The target is the large ribosomal subunit protein uL29 from Chloroflexota.

Target sequence: MCAWQPINCQSKPALLHEGRRKVSKLKERRKQIQEYTLGEAQKELKELRLKLFNLRLQQQRGEVKNNRVFAQTRKDVARLLHHIAILESE

Starting binder sequence: PSEEILETIEKMYRVKNRMTDFVVNGSMPAASLHIYNEMSNEVDDILEEEGVEDEDYEEDESLEFLSPEEYMEEMEKLIKEYLKLKAQ

All structures and binding outcomes described here are computed from models of the complex, not measured.

The first mutant carries V24I in binder helix 1, where valine rests against target V77. It is expected to be a stronger binder and becomes the working design. Isoleucine still meets V77, adds packing against target R74, and is modelled with a backbone hydrogen bond to target R49. Its extra carbon probably fills the space more completely.

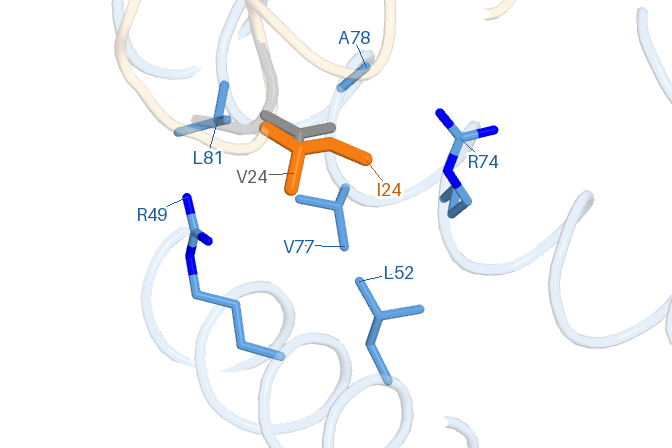
V24I is shown near target R49, R74 and V77, with the old side chain gray, the new one orange and target residues blue. These views use one predicted model apiece and draw its polar contacts as dashes; the discussion ignores those that don't recur across predictions.

The next mutant combines V23I in helix 1 with L33H in helix 2. The valine lies against target A78 and L81, the leucine against target H82. The predicted effect is strongly negative, and the mutant is discarded. No reliable complex emerges; crowding at binder position 23 or added polarity at 33 could disturb these snug contacts.

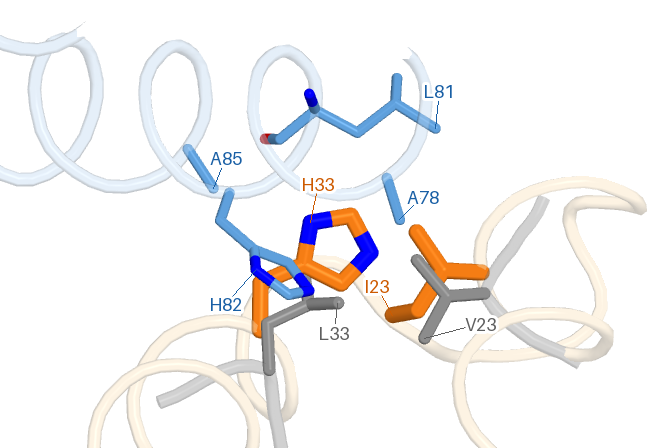
V23I and L33H are shown beside target A78, L81 and H82.

D21Y and D44S replace binder aspartates. D21 forms a salt bridge with target R74, while D44, in helix 2, touches target L26 and pairs with K75 and R79. The mutant ranks far worse, with no dependable placement on the target. Serine cannot reproduce the charge pairing of D44, and tyrosine may be too bulky beside the arginine, but their effects cannot be separated.

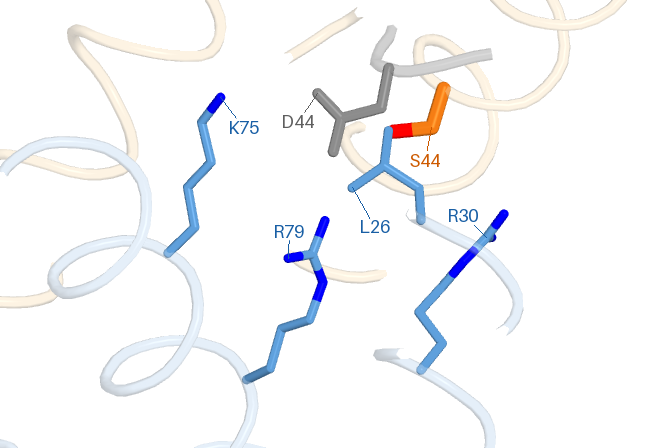
D44S is shown with target L26, R30, K75 and R79.

D21M again replaces the partner of target R74, this time together with E76K at a helix 3 position lacking steady target contact. This pair is predicted to be deleterious. Methionine merely packs against R74, binder N17 loses its backbone hydrogen bond to that arginine, and the new lysine stays unengaged. The loss of polar contacts around R74 is a plausible cause.

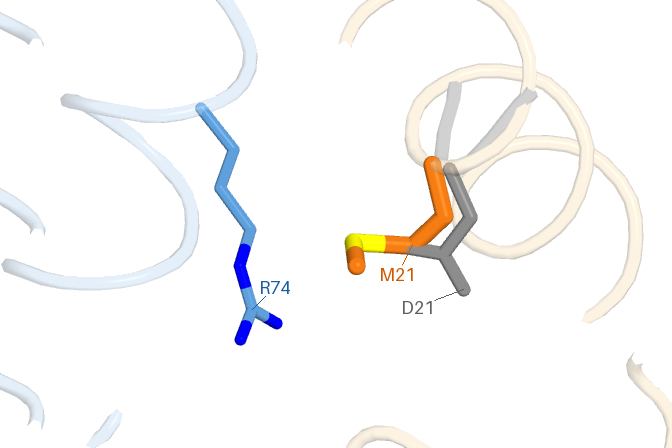
D21M is shown next to target R74.

E53D shortens a binder loop glutamate that pairs with target R68. The mutation is predicted to be neutral and is not adopted. Aspartate has no lasting target contact, which suggests that this salt bridge contributes little.

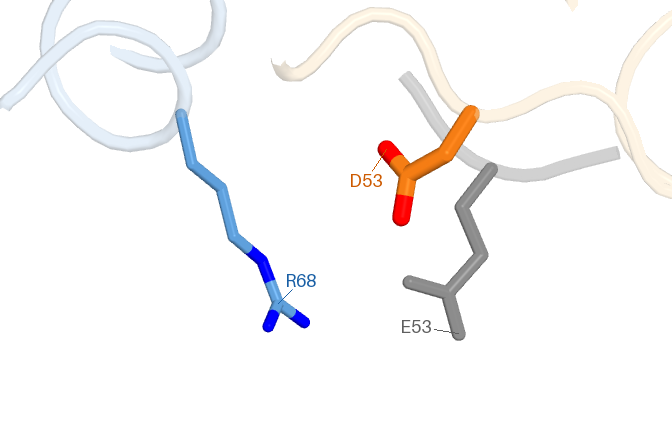
E53D is shown next to target R68.

N37D alters a helix 2 asparagine lying against target H82, and E59W replaces a loop glutamate paired with target R56. The mutant comes out behind in the prediction. Aspartate still touches H82, tryptophan only grazes target Q59, and binder E48 gains contact with target V23. A charge beside the histidine or a large ring with little to rest on might be responsible.

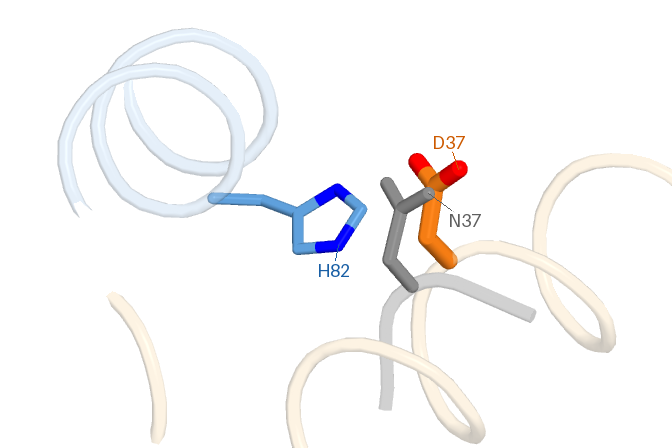
N37D is shown beside target H82.

D21S is combined with the loop mutation D54E, the original aspartates forming salt bridges with target R74 and K75, respectively. The mutant ranks better, and both mutations enter the working design. Serine hydrogen-bonds to R74, while glutamate preserves the pairing with K75. A small polar group thus seems sufficient at binder position 21, although either mutation could supply the gain.

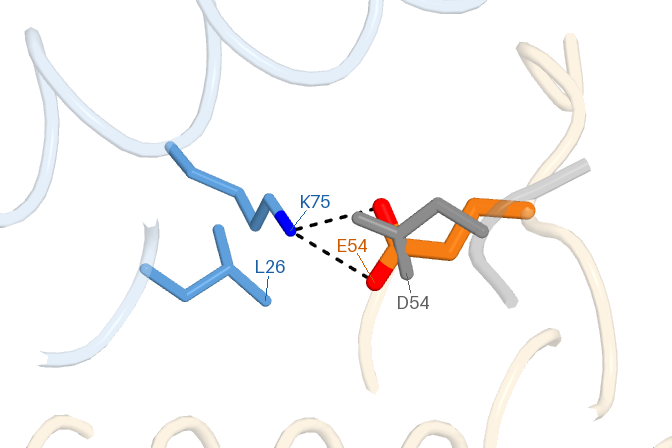
D54E is shown with target L26 and K75.

E38S in helix 2 and E73A in helix 3 remove glutamates that have no consistent target contact. The prediction is essentially unchanged, and neither is kept. The replacements are equally unengaged, so these charges appear dispensable.

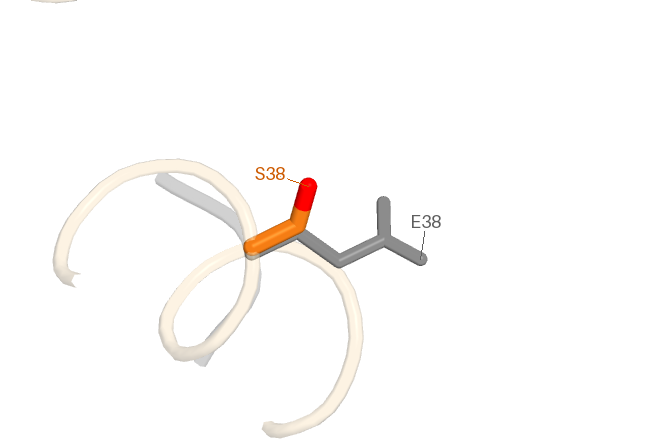
E38S is shown, with no target residue close enough to be drawn.

A30E and N37K both fall in binder helix 2, where the alanine has no steady partner and the asparagine meets target H82. The mutant is expected to be a much weaker binder. It yields no trustworthy complex to inspect, but lysine may be unwelcome so near the target's positively charged R79.

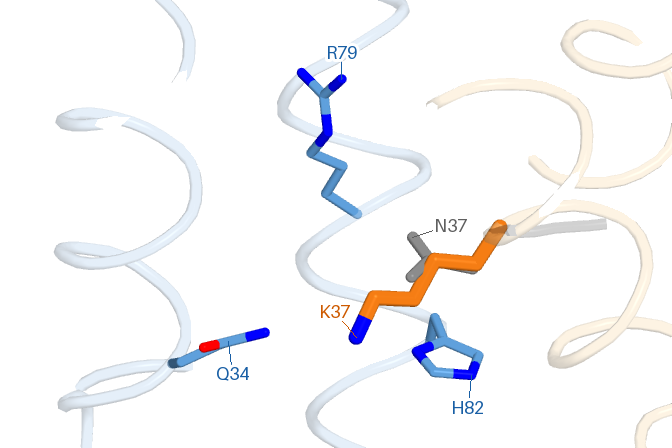
N37K is shown among target Q34, R79 and H82.

L33Y replaces the leucine against target H82, and E54L removes the loop's salt bridge to target K75. This combination falls far behind in the prediction, and its position on the target is uncertain. Tyrosine, like histidine earlier, may fit poorly where leucine sat, though the accompanying loss of charge clouds that reading.

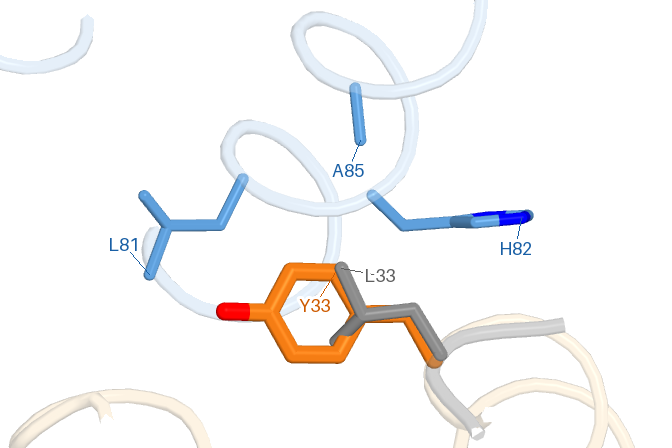
L33Y is shown near target L81, H82 and A85.

F22M, A30E and M72F change one position in each binder helix, none in steady contact with the target. The predicted effect is positive, and all three are carried forward. Binder E30 now lies against target A85, while loop residues E53, E54 and E55 gain packing against target R68, A71 and N67, respectively. M22 and F72 remain off the interface and could act through the binder's own packing. The tolerance of A30E here casts suspicion on N37K in their earlier pairing.

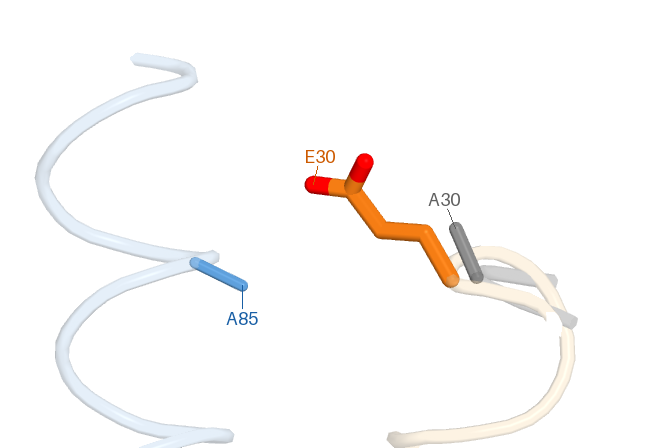
A30E is shown beside target A85, with the old binder laid onto the new pose.

I24W, N37R and D56Y all introduce large side chains. Binder I24 contacts target R49, R74 and V77, and N37 touches target H82. Loop residue D56 shares a backbone hydrogen bond with target N67, lies against F70, A71 and R74, and forms a salt bridge with R74. The mutant is predicted to be highly deleterious, and no convincing complex is obtained. Overcrowding and a less favorable charge are both plausible causes.

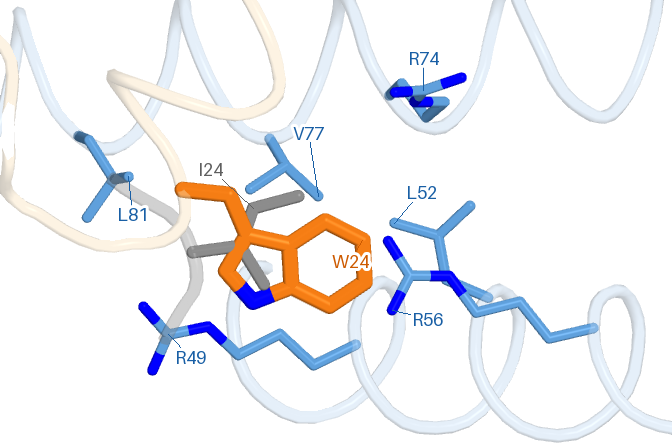
I24W is shown among target R49, L52, R56, R74, V77 and L81.

E30S, N37K and the helix 3 mutation L83K replace residues resting on target A85, H82 and I7, respectively. The mutant ranks worse. The binder shifts, and although K37 still touches H82, positions 30 and 83 lose their partners. Lost packing may contribute, as may extra positive charge facing an already basic target.

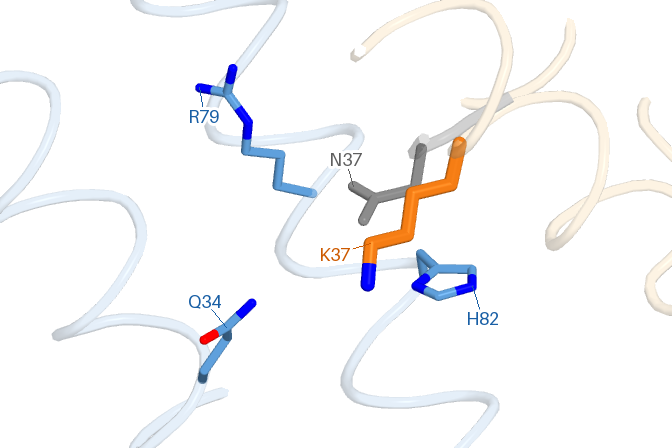
N37K is shown with target Q34, R79 and H82.

E10K changes a helix 1 residue without steady target contact, while S21D and I24V restore starting residues. The serine hydrogen-bonds to target R74, and the isoleucine contacts R49, R74 and V77. The predicted effect is markedly negative. Aspartate regains its salt bridge and K10 stays unengaged, while valine keeps the R49 and V77 contacts but not the packing on R74. Binder E53, E54 and E55 lose their packing, and binder E30 approaches the like-charged target E88. This is consistent with the earlier benefit of isoleucine, without isolating it.

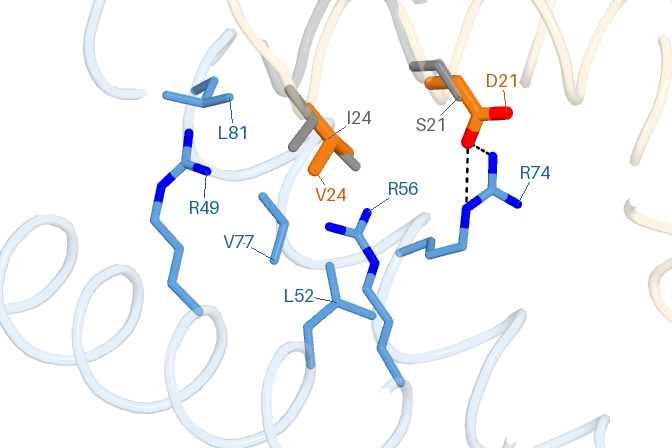
I24V and S21D are shown near target R49, R74 and V77.

D45E lengthens a helix 2 residue paired with target R30, and E53Y replaces the loop glutamate that packs and pairs with target R68. The mutant ranks about level with the working design, which is retained. E45 keeps the salt bridge, whereas tyrosine finds no stable partner. As the binder shifts, its I24 and E59 gain packing on target L52 and F70, perhaps offsetting packing lost by its D44, E54 and E55.

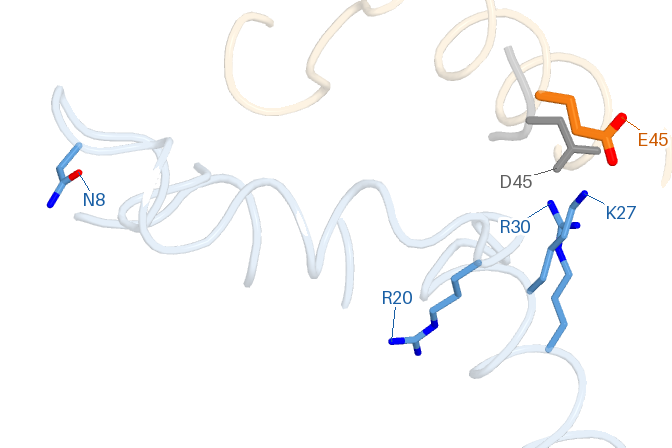
D45E is shown with target N8, R20, K27 and R30.

I35V and E48F alter helix 2, where the isoleucine touches target C2 and the glutamate hydrogen-bonds to target S24. The predicted effect is negligible, and both are set aside. Valine loses its contact, phenylalanine settles against target K22 and V23, and binder I24 reaches target L52. The new packing may simply balance the losses, which include a salt bridge between binder E58 and target R56.

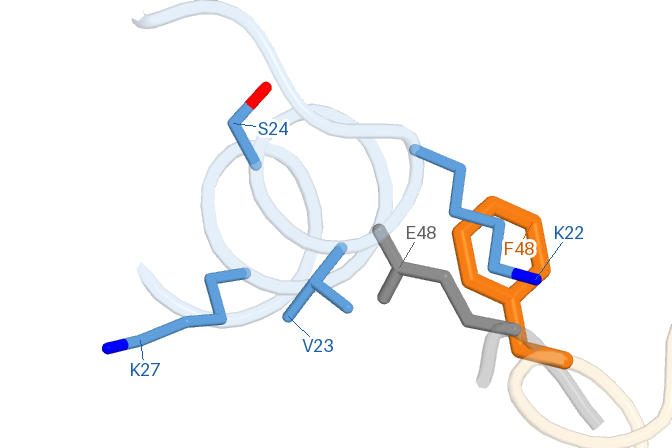
E48F is shown near target K22, V23, S24 and K27.

K16N in helix 1 is paired with E59P in the loop. The lysine only brushes target K75, and the glutamate only brushes target R74. The mutant comes out ahead in the prediction and becomes the working design. N16 remains marginal, but proline packs against target N67 and F70. The binder shifts, gaining hydrogen bonds from its S40 to target K75 and from its Y57 to target N67, the latter through backbone, plus a salt bridge from its E61 to target R56. Binder E54 gives up its salt bridge, and D44 and E53 lose some packing. Proline may steady the loop, and asparagine may relieve repulsion from target K75.

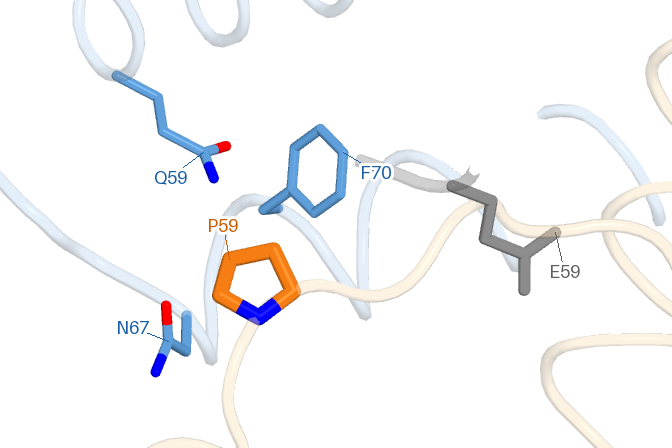
E59P is shown with target Q59, N67 and F70, with the old binder laid onto the new pose.

M39S, I79T and L83Q make hydrophobic binder positions polar. M39 in helix 2 rests on target W4, while in helix 3, I79 touches W4 and I7 and L83 touches I7. The mutant is expected to be a weaker binder and is dropped. None of the replacements holds its contacts, binder E76 also leaves W4, and binder P59 leaves target N67. The target's N-terminal patch probably needs nonpolar cover.

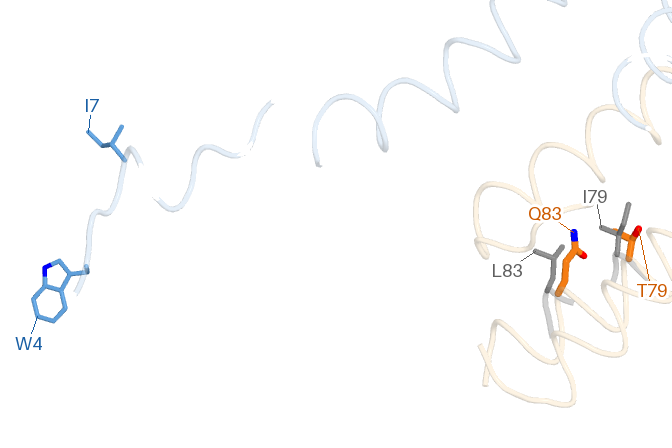
I79T and L83Q are shown beside target W4 and I7.

The best design overall carries K16N, D21S, F22M, V24I, A30E, D54E, E59P and M72F. It ranks far better than the start, and its interface is predicted with confidence.

Final binder sequence: PSEEILETIEKMYRVNNRMTSMVINGSMPEASLHIYNEMSNEVDDILEEEGVEEEDYEPDESLEFLSPEEYFEEMEKLIKEYLKLKAQ

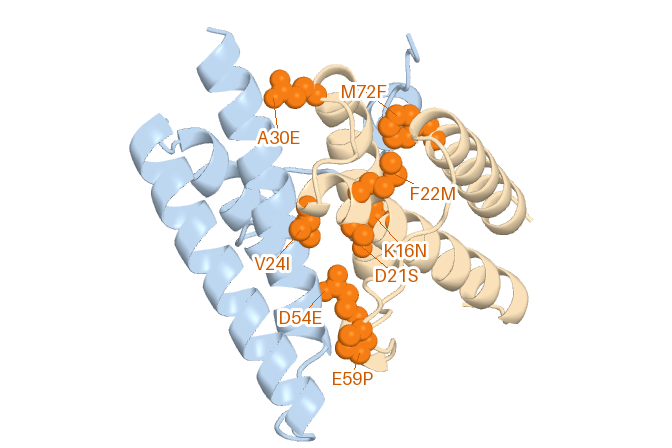
The final complex is shown with the target pale blue, the binder pale orange and side chains that differ from the start as orange spheres.

Against this target, the predictions favor closely fitted nonpolar side chains combined with acidic or small polar partners for its basic residues. In binder helix 1, that means isoleucine at 24 against target R74 and V77, a small hydrogen-bonding residue at 21, and valine at 23 against target A78 and L81. In helix 2, the favored designs keep L33 and uncharged N37 against target H82, and acids at 44 and 45 facing the target's R30, K75 and R79 cluster. Hydrophobic residues at binder positions 39, 79 and 83 cover target W4 and I7, while in the loop P59 meets target N67 and F70, and E61 pairs with target R56 and R74.

The predictions disfavor bulky residues at binder positions 21 and 24, rings at 33, charge at 37, loss of the acid at 44, and polar replacements facing target W4 and I7. Because these mutations all came in combinations, the individual preferences remain inferences.